# Mutating a minibinder against an actinomycete NADPH:quinone reductase

The surface that the binder covered on this NADPH:quinone reductase was largely helical and hydrophobic. Leucines and aromatic residues made up much of it, with polar and positively charged side chains alongside.

Target sequence: MKAVVQRRYGSAVFGDLDVPVPGQGEVLLEVRAAGVDMGVWHLLTGKPYLLRFLGFGFRGPKSPVPGRDVAGVVKEIGPGVTGFAVGDEVFGTCEGSFAEYAVAPVSRLARKPEGISFTEAAAVPISGGTALQGLRGVQAGQRVLVLGAGGGVGSYGVQIAKALGAHVTGVCSTSKVELVRSLGADEVFDYTVADFTGTYDLILDCGGARPLSRLRGATNERGRIVLVGAETGGSITGGFQKSLGSLLLNPFSSKKFVPLMSTERADVFDELRVLIEAGSVKAAVGKVFPLSEALDAVDHVYSRRSVGKTVVTI

Starting binder, 65 residues in three helices: SLRDELEKDLRIIHRELKEEVEDAGVEISDEEVAEEMLLYIKRISPDIPKDKFDIIAEILAKIVQ

In silico complex, binder last:
Amino acid sequence: MKAVVQRRYGSAVFGDLDVPVPGQGEVLLEVRAAGVDMGVWHLLTGKPYLLRFLGFGFRGPKSPVPGRDVAGVVKEIGPGVTGFAVGDEVFGTCEGSFAEYAVAPVSRLARKPEGISFTEAAAVPISGGTALQGLRGVQAGQRVLVLGAGGGVGSYGVQIAKALGAHVTGVCSTSKVELVRSLGADEVFDYTVADFTGTYDLILDCGGARPLSRLRGATNERGRIVLVGAETGGSITGGFQKSLGSLLLNPFSSKKFVPLMSTERADVFDELRVLIEAGSVKAAVGKVFPLSEALDAVDHVYSRRSVGKTVVTI
Amino acid sequence: SLRDELEKDLRIIHRELKEEVEDAGVEISDEEVAEEMLLYIKRISPDIPKDKFDIIAEILAKIVQ
């Protein structure tokens, strides 16, 4: 099969591999599309180097194929699998979606939403799932600030917060303002023109650019600051200092910092399916790349110039 | 080397963590920052091999000298 192949950090190439075989509790997918997040860049580069000590692998990545977001068609059922059949259209996450075929555990798969393309479905699982989990407990009438509102996670953050009945303020660069308004933000700040103002019941920080003290100062009494950080990584340091700093500050603050520990689960993806089928959330597809250009897609995400979710088609 | 690149990352994290916490009004020493980093690494990676954890601890001890 055609795939992006990486044996060592920084060595990824478009090449050939054997088709993987699904084991216990797994299915083989014919991949139709794969989403691209910032975490793929960290897995390709192995940076920051601390990540290699924390489970990425010391000499090279644990999986020879990058990519985790997946939408596709069930090709083969592994041992012990019930609830899926060959030909089922699914979305979720796996290890190695930058390929023509990928093995995925059924615990990380849901049915693809009706009425959307595979490209649209692949734009959802990681970014939508992160936003959904970050916004748990938001009540109607609350004020929500989304930093990095035009990005992969932030674009779902705006829509989900609006669906929960919040007053939504998005912060983004000039090129993303029209997208963020179209996704339902009640107010948009272009940070290249002026800093955001006001105070909020929840801040969803997808950007990681602002000091924790600034975020605390913008948070209402008993409010929350949810740190998305990098999506399995972040800036050069992976957002480690912000996550730990937030935990060290929490005992001294009535305003709670929440370093987000999102999970990739079938029930989360099924919740997203329901929201999409209800018309409450739409896939925020940005630029689309063929599989042969998947490394350019990752560079596009790393540049922070991407609008919405970047997707690779097979 | 991988150890030299790891040391560069840990020096940046140590400095930025101290700055972040002190900017927010909480006093913390260089030694306390290093201790909290080690505790957090063990918390988020409880299965980290001992030899790899010891390398991190040695580098952090060097940083706070």

Binder helix 1 ran from the target's Y49, L50 and F53, past F240 and Q241, to L212 and R216. Helix 2 lay against the target's L244, L247 and L248, and helix 3 met its F53 and F58. Nothing was tested at the bench, and all structures and binding effects here are model predictions.

## E36V

In binder helix 2, E36 rested against the target's L248. The valine mutant scored below the starting design. V36 still touched L248, while the target's F240 exchanged contact with binder I41 for I44. Valine's poor helix propensity may have mattered, though the contacts gave no clear explanation.

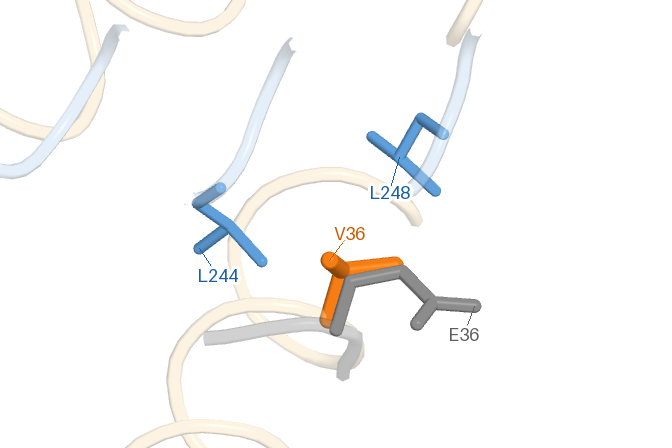
E36V beside target L244 and L248, with the old side chain gray, the new one orange and target residues blue. In every panel, a dashed line is a polar contact in that particular model; the text counts only contacts that most of the models share.

## I44V/I48F

The binder's I44, in helix 2, grazed target L54 and F240, and its loop residue I48 grazed target F53 and L54. Changing both was computed to be strongly unfavorable. No reliable binding pose emerged. With so little target contact, these isoleucines may mainly have supported the binder's own fold.

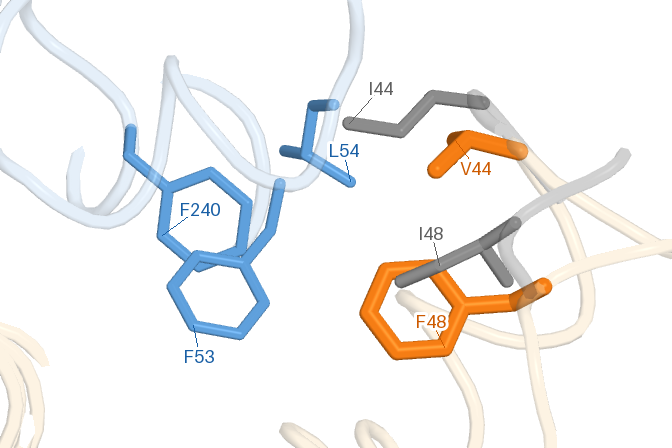
I44V and I48F with target F53, L54 and F240.

## E5Q

Early in binder helix 1, E5 lay against target Y49. Glutamine left predicted affinity essentially unchanged, and the starting design was retained. Q5 made the same contact, suggesting that the negative charge contributed little.

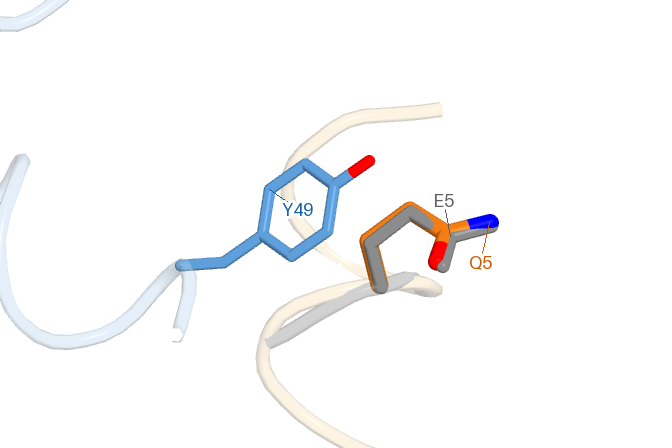
E5Q next to target Y49.

## L17M

Midway along binder helix 1, L17 touched target Q241 and L244. With methionine, the modelled interaction got weaker. M17 kept both partners and reached target L248, while binder I12 picked up target I236 and binder I41 lost target F240. The longer side chain may have fitted poorly between the helices despite its extra reach.

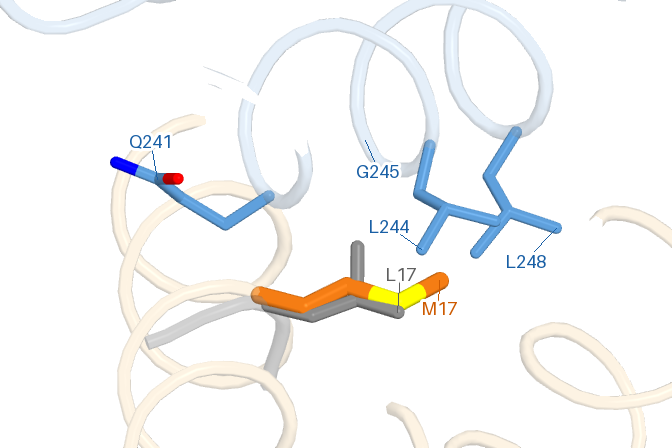
L17M among target Q241, L244, G245 and L248.

## E5I/E16A

Binder E5 contacted target Y49, and E16, also in helix 1, hydrogen-bonded to target Q241. Predicted affinity was lower for the double mutant. Both new residues touched the same partners, but alanine could not form the hydrogen bond. Binder D9 also stopped packing against target P48 and Y49, and binder I12 shifted from target T237 to I236. Helix 1 may have sat less snugly, through either mutation or both.

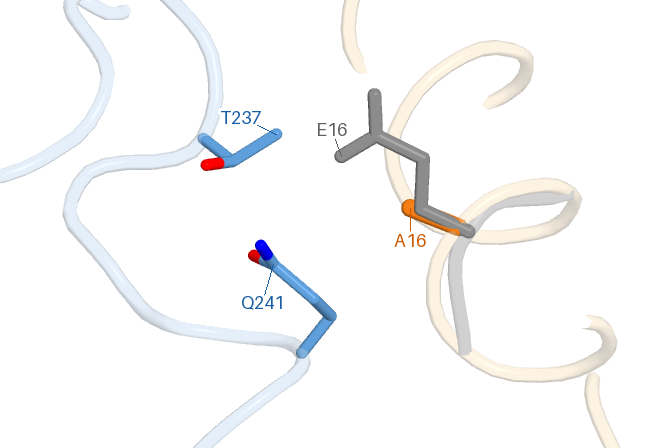
E16A with target T237 and Q241.

## L17S

Serine replaced the binder leucine that lay against target Q241 and L244. This mutant scored level with the starting design and was not kept. S17 gave up that packing but hydrogen-bonded to the Q241 backbone. Binder V21, I28 and Y40 gained contact with target G245, L248 and S243, respectively, perhaps compensating as the helices settled closer.

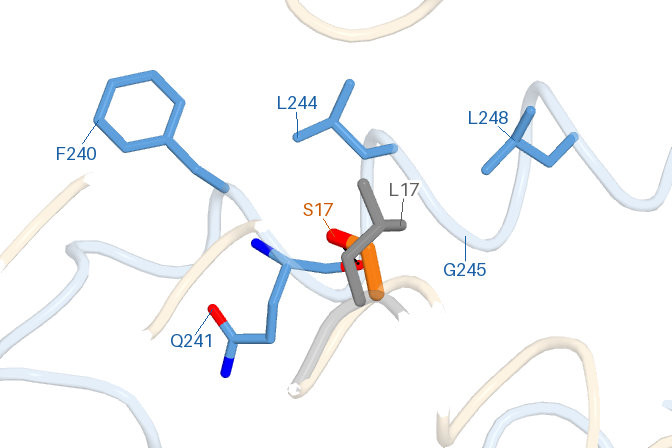
L17S with target F240, Q241, L244, G245 and L248.

## E20A/V26F

E20, in binder helix 1, formed a salt bridge with target K242 and a hydrogen bond to the target's L212 backbone. The binder's loop residue V26 nestled against target L249 and F252. The mutant scored far below the starting design. Its placement on the target was uncertain. Alanine removed the polar anchor and phenylalanine may have crowded the loop, but their effects could not be separated.

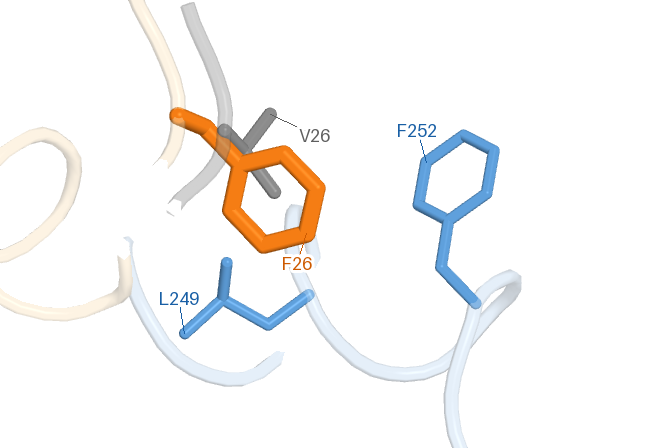
V26F beside target L249 and F252.

## D9L/E16P

In helix 1, binder D9 touched target P48 and Y49 and hydrogen-bonded to the backbone of target Y49 and L50. Binder E16 bonded to target Q241. Predicted affinity fell sharply with these mutations. The model found no dependable pose. Leucine's side chain cannot accept hydrogen bonds, and proline disrupts helices, so either could have been responsible.

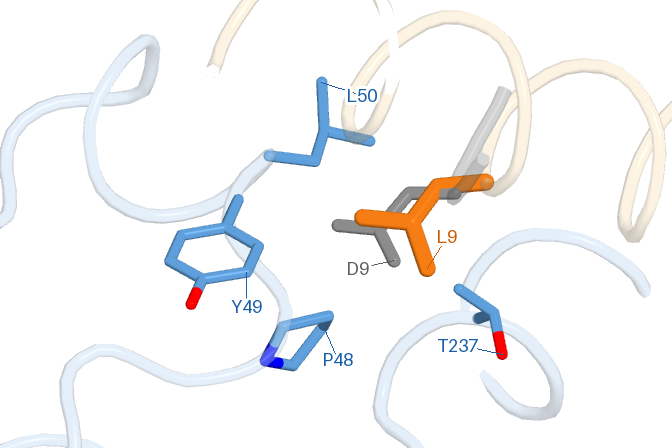
D9L near target P48, Y49, L50 and T237.

## L17T

Binder L17, in contact with target Q241 and L244, was changed to threonine. The modelled interaction got stronger, making this the best design so far. T17 kept the L244 contact, and binder A24, I28 and Y40 gained target S213, L248 and S243, respectively. Binder E16 lost its hydrogen bond to Q241, and binder I41 left target F240. Threonine may have been small enough to let the helices settle while, unlike serine, still reaching L244.

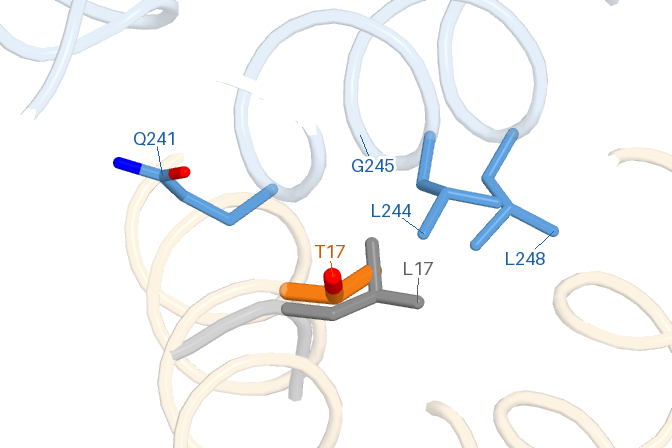
L17T among target Q241, L244, G245 and L248.

## I12L/E36I

On the L17T background, binder I12 in helix 1 touched target T237, and binder E36 touched target L248. Mutating both was computed to be about neutral, so neither was carried forward. L12 additionally reached target I236 and I36 reached target L247, but the wider hydrophobic contact brought no evident predicted benefit.

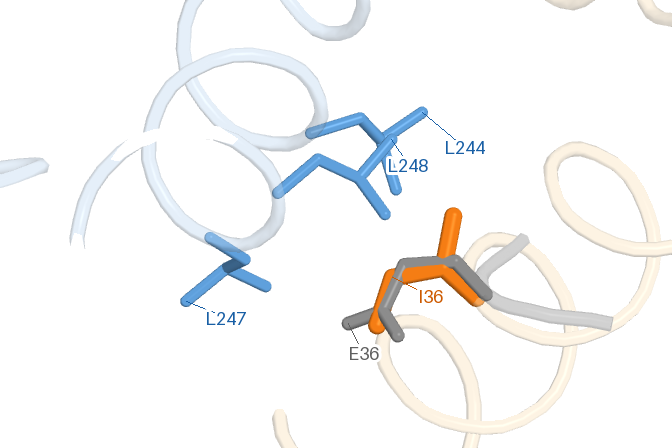
E36I with target L244, L247 and L248.

## I13R/M37Q

The binder's I13, in helix 1, leaned on target T237 and F240, and its M37, in helix 2, on target L244. The mutant scored well below the best design so far. R13 touched target P48 and F240 and hydrogen-bonded to target Q241, while Q37 touched F240 and L244. Binder I12, A24 and I28 lost target contacts. Burying polar groups in this hydrophobic patch probably cost more than new hydrogen bonding returned.

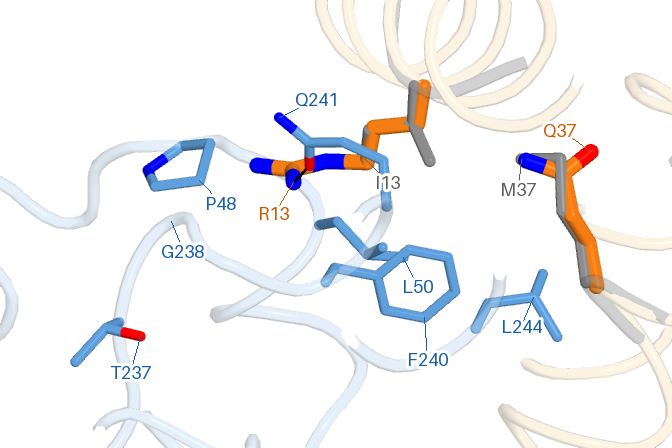
I13R and M37Q with target P48, L50, T237, G238, F240, Q241 and L244.

## D9E/E16L

In the L17T design, binder D9 touched target P48 and Y49 and bonded to the Y49 backbone, but no longer to that of L50. Binder E16 merely rested against target Q241. Predicted affinity was higher for this pair, and D9E/E16L/L17T became the best design so far.

E9 hydrogen-bonded to both backbone positions, L16 packed against Q241, and binder T17 now touched Q241 too. Glutamate's length may have suited the backbone amides, while helix-friendly leucine replaced a charge that had lost its hydrogen bond. Neither mutation was tested alone.

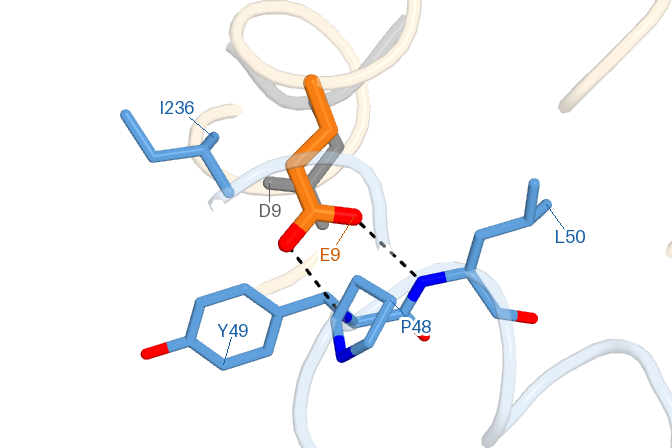
D9E near target P48, Y49, L50 and I236.

## E19A/K52H

Binder E19, in helix 1, had no consistent target partner, and binder K52, in helix 3, lay across target F53 and F58. The mutant scored about the same as D9E/E16L/L17T and was set aside. A19 stayed clear of the target, while H52 kept both aromatic contacts and hydrogen-bonded to the F53 backbone. Binder I56 lost F53, possibly offsetting that gain.

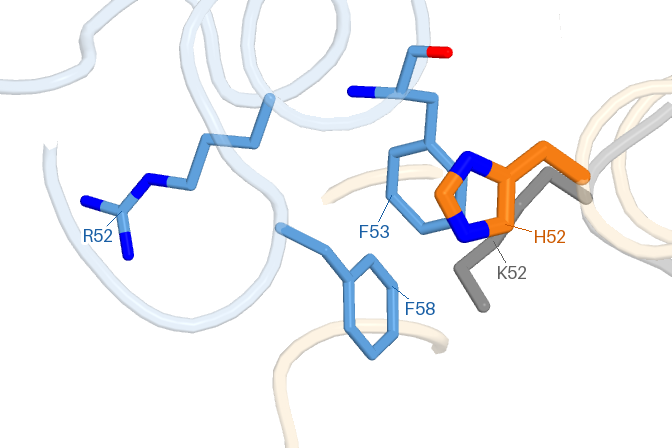
K52H with target R52, F53 and F58.

## E36V/K52H

Binder E36 still met target L248, and binder K52 met target F53 and F58. Replacing both made no appreciable difference to the modelled interaction, and neither mutation was kept. Each new residue retained those partners, though binder I56 again lost F53. The predicted penalty for E36V alone did not reappear, perhaps because of H52 or the altered background.

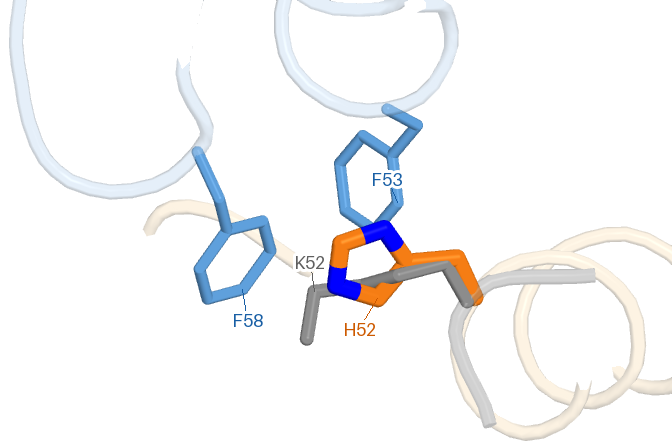
K52H beside target F53 and F58.

## E22L/E36L

E22, in binder helix 1, made no lasting target contact, whereas binder E36 touched target L248. The double leucine mutant was computed to be highly unfavorable and was discarded. L22 remained off the interface and L36 kept L248, while binder A24 lost target S213 and binder I41 lost target L54. These modest changes did not account for so large a drop.

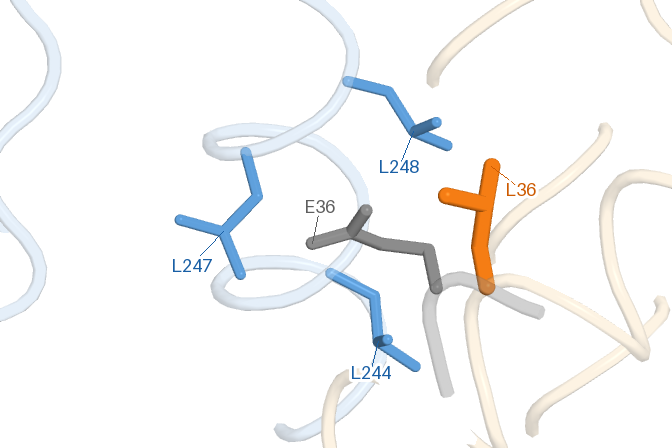
E36L with target L244, L247 and L248.

## The resulting design

The best design overall was D9E/E16L/L17T. It scored far above the starting design, and its interface was predicted with confidence.

Final sequence: SLRDELEKELRIIHRLTKEEVEDAGVEISDEEVAEEMLLYIKRISPDIPKDKFDIIAEILAKIVQ

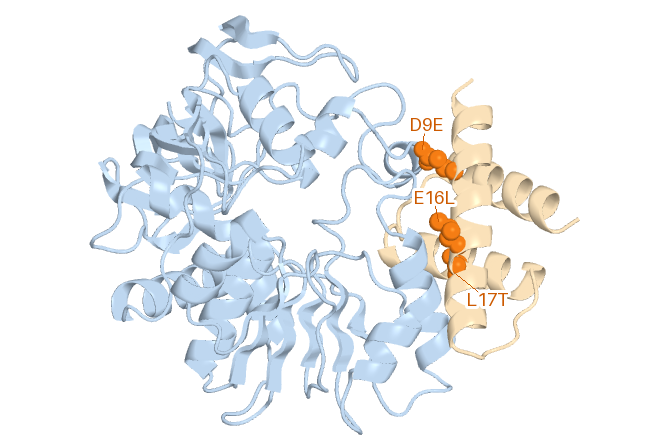
The final complex, with the target pale blue, the binder pale orange and the side chains that differ from the start as orange spheres.

## What the target wants from a binder

The predictions favored a hydrophobic interface with polar anchors along helix 1. Binder L2, L6, L10, I55 and I56, never mutated, covered the target's Y49, L50 and F53. Binder I13, M37 and Y40 covered target F240 and L244, and binder V21 and V26 met target L249. For anchors, the best design used E9 against the target's Y49 and L50 backbone and E20 against its K242.

At binder position 17, the model preferred compact threonine to leucine, serine or methionine. Leucine at 16 was favored in combination with glutamate at 9.

The predictions argued against polar residues at 13 and 37 together, and against the pairs that removed an anchoring carboxylate while adding a mid-helix proline or a bulky loop residue. They also favored leaving the binder's I44/I48 pair intact, despite its light initial contact. No mutant with a hydrophobic residue at 36 raised predicted affinity, so extra contact alone was a poor guide.